# Tuning a nanobody against a DUF4180 protein

The starting design is a nanobody modelled against a DUF4180 domain-containing protein from Cytophagales.

Target: MNHSLHNINGQVIAELHANGTIIRDAQQFLEIMMNLPADKMVIHQACIDESFFDLRSGLAGEILQKVVNYSRQLGIVGDFSSYESKSLRDFIRESNKSNTVVFVSTLGDALKRLSA

Starting design: EVQLVESGGRLVRTGGSLRLSCAASGRTFSIKDYGWFRQAPGKEREVVAAINSGNGYAWHADFVKGRFTISRDNAKNTVYLQMNSLKPEDTAVYYCAARAAVGSNGLVEIYWGQGTQVTVSS

This is the structural model for those sequences.
């Protein structure tokens, strides 16, 4: 599993590195989660299948369920401004109200949110 | 500083049942999660099931859902995989994994057992 470890405010955060999409379903996500040496994770938008951002697919719900049920934290780094679906925008806004699963535009912001 | 020993793998026929065990020893109080993985020849290792050590939340891969069940006996520091309705495609080496906390900063170490061979004949 290709990753970098960050130590911010005494908290270890794993940043996943991938060449293209490697998360196409909740099983692949759990496998990554189980293989990383930290409970706090950052992934980049390009690593995750576009179906995640179509709420009708159920992938977002399944992944967030894993994060919660295994007491993890997740930062997703990307550009979400181009999505026009109201339900997706609302989902992201609600998720960003806590530090459990955050959608941010930069790695620095992800690390700040996950180390708070 | 966590050791995992799998047992129970053997040859069974299609439709049969088998229970795998994984005994944990060492600093077992630090274990956060257990997982069962499998690896068939020429294929990548894949997660089969996982269980949160604290709250007991269990997850099973779709390809084994309804057939395999992960469970944990806290008193024995042992995790199990009950495998029912076995198919030839379930043939693989099955590995137990444990994610254990290292200190209080969120760092985790991942420990693997030696693996136990399950072979399902037609």
């Amino acid at each position: 599993m290709n990753h970098s470890l960050h130590n911010i405010n005494g908290q270890v955060i794993a940043e996943l590195h991938a060449n293209g999409t490697i998360i196409r379903d909740a099983q692949q996500f759990l496998e990554i989660m189980m293989n990383l040496p930290a409970d706090k994770m950052v992934i980049h938008q390009a690593c995750i299948d576009e179906s995640f951002f179509d709420l009708r697919s159920g992938l977002a719900g399944e992944i967030l369920q894993k994060v919660v049920n295994y007491s993890r934290q997740l930062g997703i780094v990307g550009d979400f401004s181009s999505y026009e679906s109201k339900s997706l925008r609302d989902f992201i806004r609600e998720s960003n109200k806590s530090n459990t699963v955050v959608f941010v535009s930069t790695l620095g912001d992800a690390l700040k949110r996950l180390s708070a | 500083e966590v050791q995992l020993v799998e047992s129970g793998g053997r040859l069974v026929r299609t439709g049969g049942s088998l229970r795998l065990s994984c005994a944990a020893s060492g600093r077992t109080f630090s274990i956060k999660d257990y997982g069962w993985f499998r690896q068939a020849p020429g294929k990548e290792r894949e997660v089969v099931a996982a269980i949160n050590s604290g709250n007991g939340y269990a997850w099973h891969a779709d390809f084994v859902k309804g057939r395999f069940t992960i469970s944990r006996d806290n008193a024995k520091n042992t995790v199990y995989l009950q495998m029912n309705s076995l198919k030839p495609e379930d043939t693989a080496v099955y590995y137990c994994a444990a994610r254990a906390a290292v200190g209080s900063n969120g760092l985790v170490e991942i420990y693997w057992g030696q693996g136990t061979q399950v072979t399902v004949s037609s």

Residues are numbered sequentially along each chain, not by an antibody scheme. The binder's CDR2 loop and nearby framework lie against target helices around Leu30, Met34 and Tyr70. In CDR1, Lys32 and Asp33 form salt bridges with target Asp39 and Arg72, respectively. CDR3 makes backbone-to-backbone hydrogen bonds with target Val12, Pro37 and Asp39.

The structures and the direction of each binding change are computed predictions, unconfirmed by measurement.

## 1. A50F

With A50F in CDR2, the design is less likely to bind, by the model. Phenylalanine touches target Met34 and Tyr70 as alanine does, but the backbone hydrogen bond to Tyr70 disappears. Binder Asp33 also loses target Met34, while binder Leu107 gains target Pro37. The ring may shift how the binder sits. The starting design remains the running best.

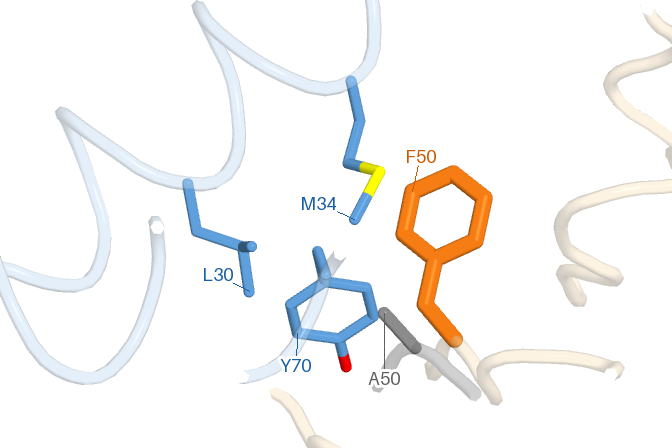
A50F beside target Leu30, Met34 and Tyr70, with the old side chain gray, the new one orange and target residues blue. Each close-up shows one of several predicted models, with close polar atoms joined by dashes; the discussion ignores those that don't recur across predictions.

## 2. N105T

The CDR3 mutation N105T makes binding more likely, by the model. The backbone bond to target Val12 persists, while packing moves from Val12 to Gly10. Threonine's branched side chain favors an extended backbone, which may suit pairing with the target strand. This design becomes the running best.

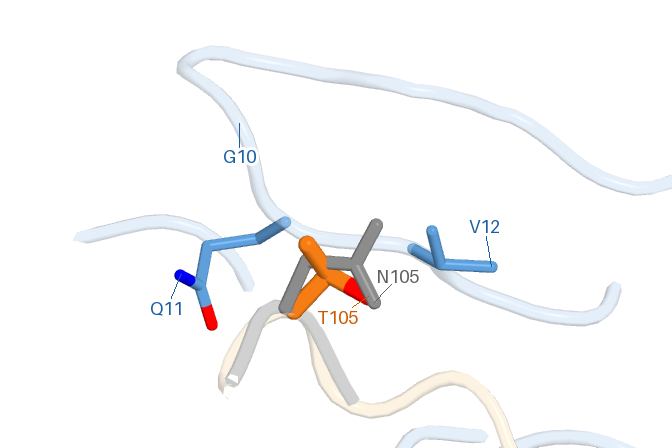
N105T beside target Gly10, Gln11 and Val12.

## 3. T105N and I110V

The model rates T105N with I110V as less likely to bind. Restoring asparagine gives up the contact with target Gly10, while the shorter binder Val110 still reaches target Asn35. Undoing the previous gain probably contributes, leaving valine's effect unclear. Neither mutation is kept.

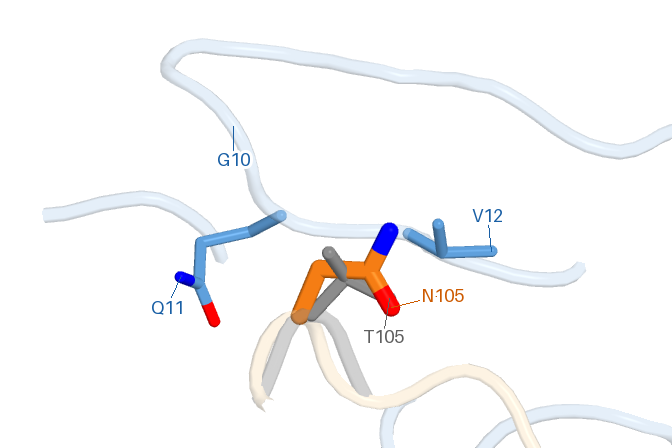
T105N beside target Gly10, Gln11 and Val12.

## 4. G35M and G106R

Together, G35M and G106R make predicted binding far less likely. In the running best, Gly35 only grazes target Met34, and Gly106 bonds to the backbone of target Asp39. The variant cannot be placed reliably, so its contacts are unknown. Either long side chain might crowd a spot where glycine fits.

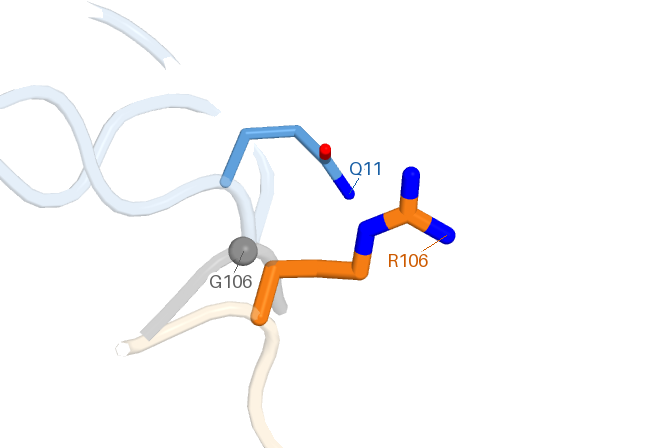
G106R laid onto the earlier pose, near target Gln11.

## 5. R99W and V108D

A design carrying R99W and V108D is far less likely to bind, by the model. Replacing binder Arg99 removes its salt bridge to target Asp39 and its hydrogen bonds to the backbone of Leu36 and Ala38. Binder Asp108 keeps the backbone bond to target Pro37, but loses valine's packing against Pro37 and Ala38 and brings negative charge near Asp39. Both lost contacts and repulsion could contribute.

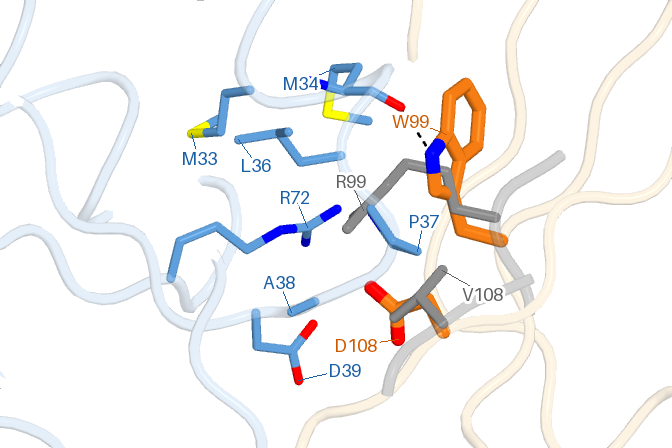
R99W and V108D among target Met34, Pro37, Ala38, Asp39 and Arg72.

## 6. D33Y and L107I

Predicted binding becomes far less likely with D33Y and L107I. Tyrosine retains aspartate's contacts with target Met34 and Tyr70, but a hydrogen bond replaces the salt bridge to Arg72. Isoleucine, like leucine, rests against target Val12. The missing charge is a plausible cause, though isoleucine's different branching may also matter.

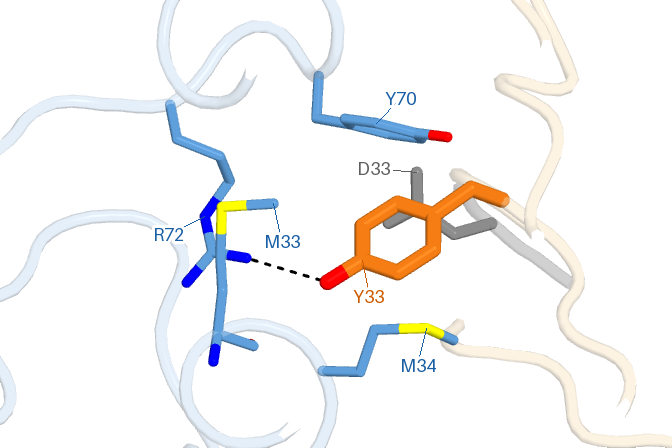
D33Y beside target Met34, Tyr70 and Arg72.

## 7. D33W

On its own, D33W leaves the design less likely to bind, by the model. Tryptophan still touches target Met34 and Tyr70 but cannot form a salt bridge with Arg72. This suggests that a small acidic side chain serves better here than an aromatic one. Design 2 remains the running best.

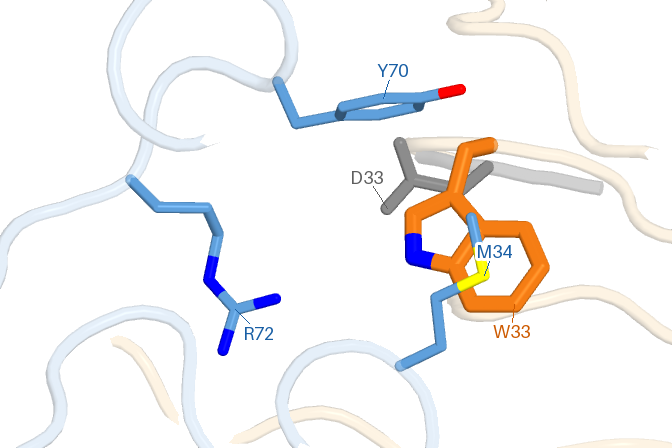
D33W beside target Met34, Tyr70 and Arg72.

## 8. Y57N and T105S

Pairing Y57N with T105S lowers the modelled likelihood of binding. Binder Tyr57 lies against target Asn69 and Tyr70, which asparagine scarcely reaches. Serine preserves the backbone bond to target Val12 but lacks threonine's methyl group and loses the Gly10 contact. Both mutations thin the packing, so either could be responsible.

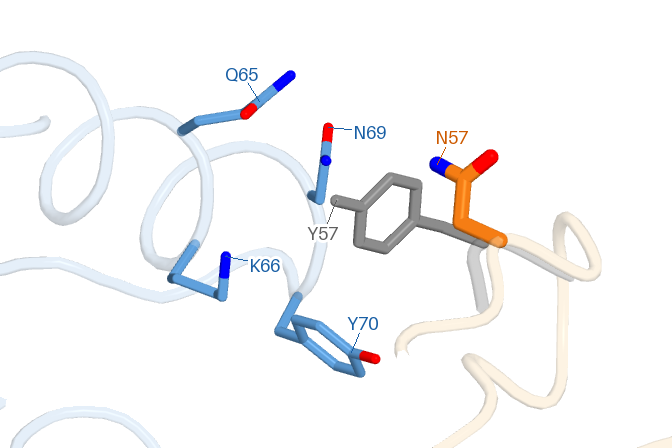
Y57N near target Lys66, Asn69 and Tyr70.

## 9. A50F and V108L

Combining A50F with V108L yields a design that is more likely to bind, by the model. This time binder Phe50 keeps the backbone bond to target Tyr70 and reaches Leu30 as well as Met34. Binder Leu108 extends valine's packing on target Pro37 and Ala38 to Asp39, and binder Ser104 gains a backbone hydrogen bond to target Gln11. Some contacts go, including the salt bridge from binder Arg99 to target Asp39.

Since A50F alone is unfavorable in design 1, leucine may supply the gain or help the ring settle, but V108L is not tested alone. Both mutations join Thr105 in the new running best.

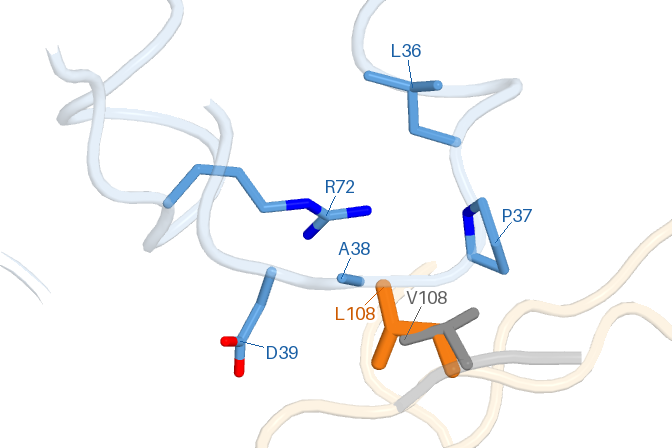
V108L beside target Pro37, Ala38 and Asp39.

## 10. F50S and L108F

By the model, F50S with L108F is far less likely to bind. Serine hydrogen-bonds to target Tyr70 but abandons the nonpolar Leu30 and Met34. Binder Phe108 keeps leucine's contacts and adds target Arg72. Lost hydrophobic packing may explain the drop, although the ring at 108 could also fit poorly.

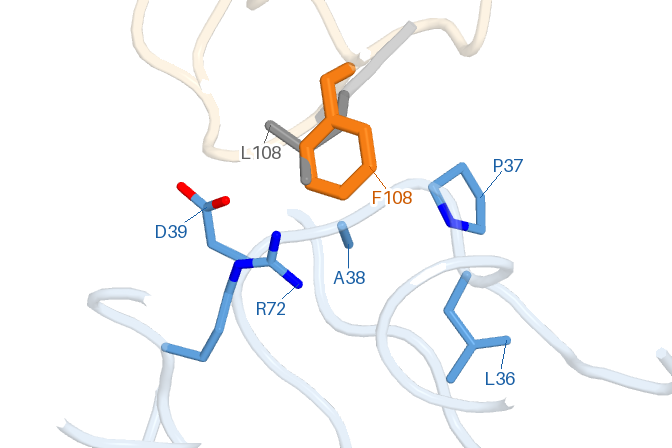
L108F beside target Pro37, Ala38, Asp39 and Arg72.

## 11. S104I and L107I

Introducing S104I and L107I sharply reduces the predicted likelihood of binding. Binder position 104 loses its backbone bond to target Gln11, and position 107 keeps target Val12 but loses Pro37. Both designs containing L107I fare badly, hinting that leucine's shape matters, though each carries another mutation.

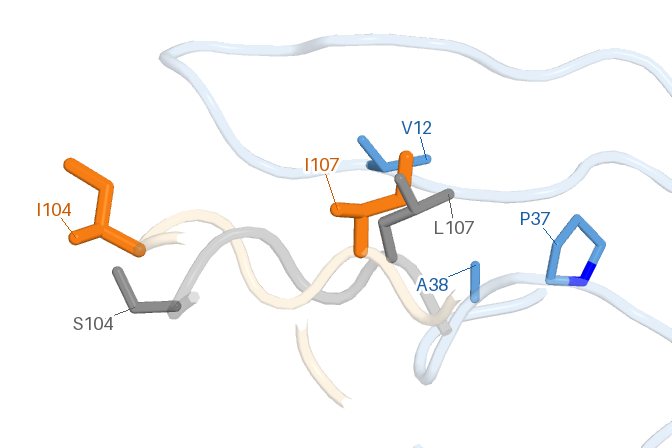
L107I and S104I with target Val12, Pro37 and Ala38.

## 12. G106V

The single mutation G106V makes the design far less likely to bind, by the model. Glycine bonds to the backbone of target Asp39, whereas the valine variant has no dependable placement. This close backbone approach probably leaves little room for a side chain, or needs a conformation that glycine adopts most easily.

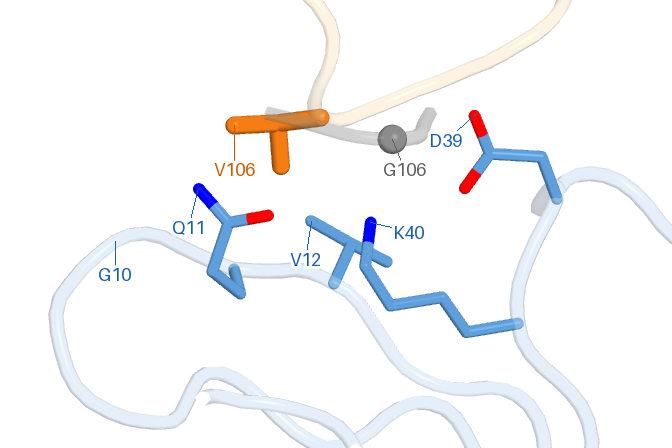
G106V laid onto the earlier pose, near target Gln11, Val12, Asp39 and Lys40.

## 13. Y57N and L108W

With Y57N and L108W, modelled binding is far less likely. The original tyrosine covers target Asn69 and Tyr70, and the leucine covers Pro37 through Asp39. The new arrangement is too uncertain to supply contacts. Asparagine may fall short, as in design 8, and tryptophan may be too bulky.

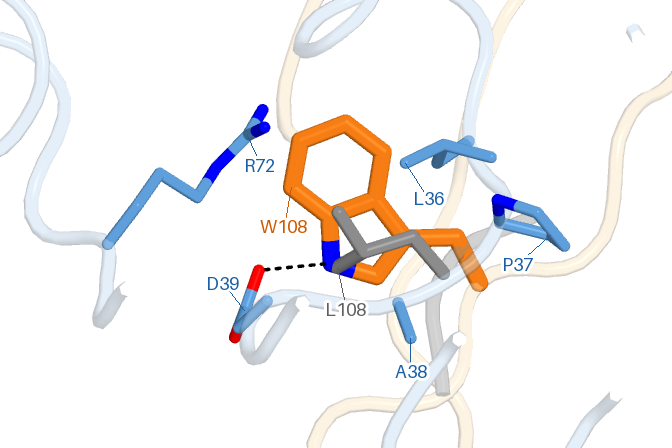
L108W near target Pro37, Ala38, Asp39 and Arg72.

## 14. N55G

After N55G, the design is about as likely to bind as the running best, by the model. Glycine gives up asparagine's hydrogen bond to the backbone of target Asn69, and a backbone bond to target Tyr70 passes from binder Phe50 to Tyr57. The asparagine's bond thus appears dispensable. Design 9 stays the running best.

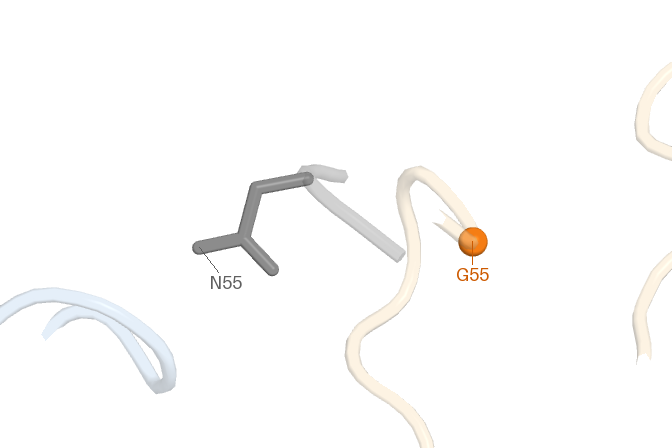
N55G, with the old binder laid onto the new pose.

## 15. D33N and G106E

The model finds D33N with G106E far less likely to bind. Asparagine removes the charge that pairs with target Arg72, and glutamate adds bulk and negative charge where glycine meets target Asp39. No trustworthy pose emerges to test these explanations, but the result matches the other replacements of binder Gly106.

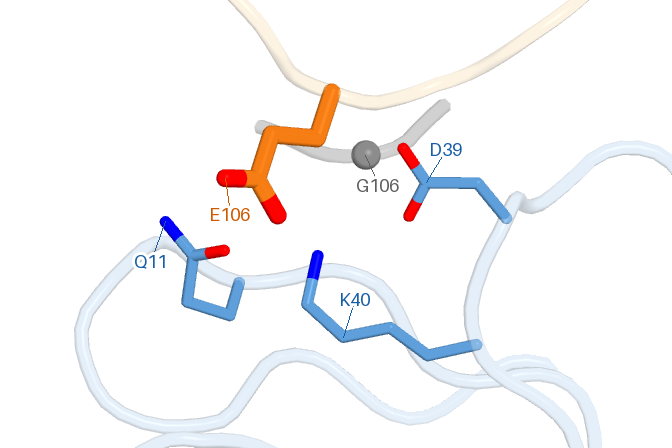
G106E laid onto the earlier pose, near target Gln11, Asp39 and Lys40.

## 16. R99A and I110R

Together, R99A and I110R make binding more likely, by the model. Alanine drops the bonds from binder Arg99 to the backbone of target Met34 and Leu36, along with its Asn35 contact. Binder Ile110 has no lasting contact in the running best, but Arg110 hydrogen-bonds to target Asn35 and the Met34 backbone. Arginine may reach this helix end more comfortably from its new position, though neither mutation is isolated. Both are kept.

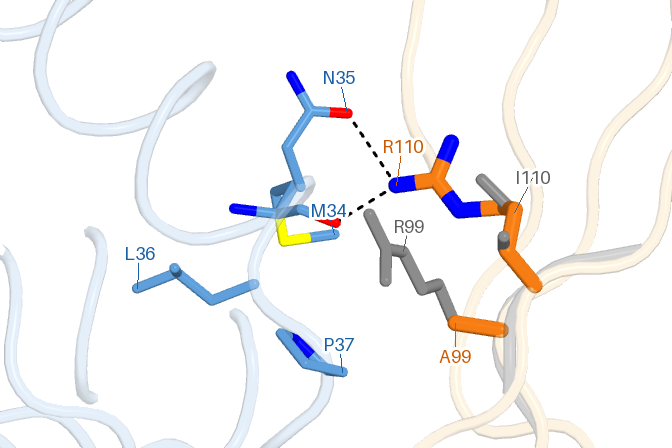
R99A and I110R near target Met34, Asn35, Leu36 and Pro37.

## What the predictions favor

Design 16 is the best overall. It carries A50F, R99A, N105T, V108L and I110R, and by the model is far more likely to bind than the starting design.

Final design: EVQLVESGGRLVRTGGSLRLSCAASGRTFSIKDYGWFRQAPGKEREVVAFINSGNGYAWHADFVKGRFTISRDNAKNTVYLQMNSLKPEDTAVYYCAAAAAVGSTGLLERYWGQGTQVTVSS

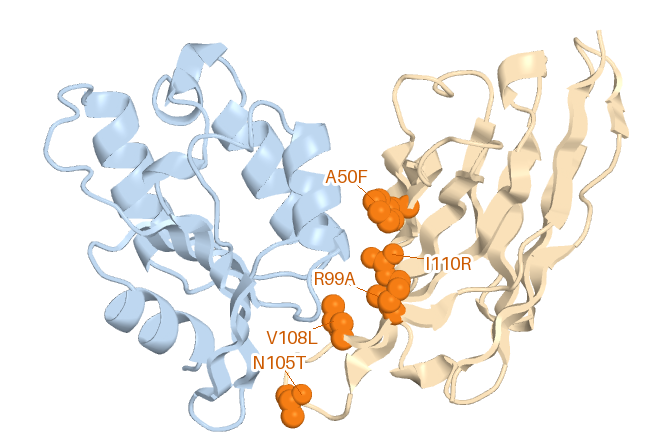
The final complex, with the target pale blue, the binder pale orange and side chains that differ from the start as orange spheres.

Against target Leu30, Met34 and Tyr70 and their neighbors, the predictions favor an aromatic binder face: Tyr57, the unvaried Trp59, and Phe50 when accompanied by Leu108. Along target Val12 and Pro37 through Asp39, they favor CDR3 backbone pairing, with threonine at 105, glycine at 106 and leucines at 107 and 108. They also favor binder Asp33 opposite target Arg72, and arginine at 110, together with alanine at 99, to engage target Met34 and Asn35.

The clearest predicted thing to avoid is replacing binder Gly106. Removing the charge at 33 also looks costly. On the weaker evidence of paired mutations, so do shortening Tyr57, putting isoleucine at 107, and placing an acidic or aromatic side chain at 108.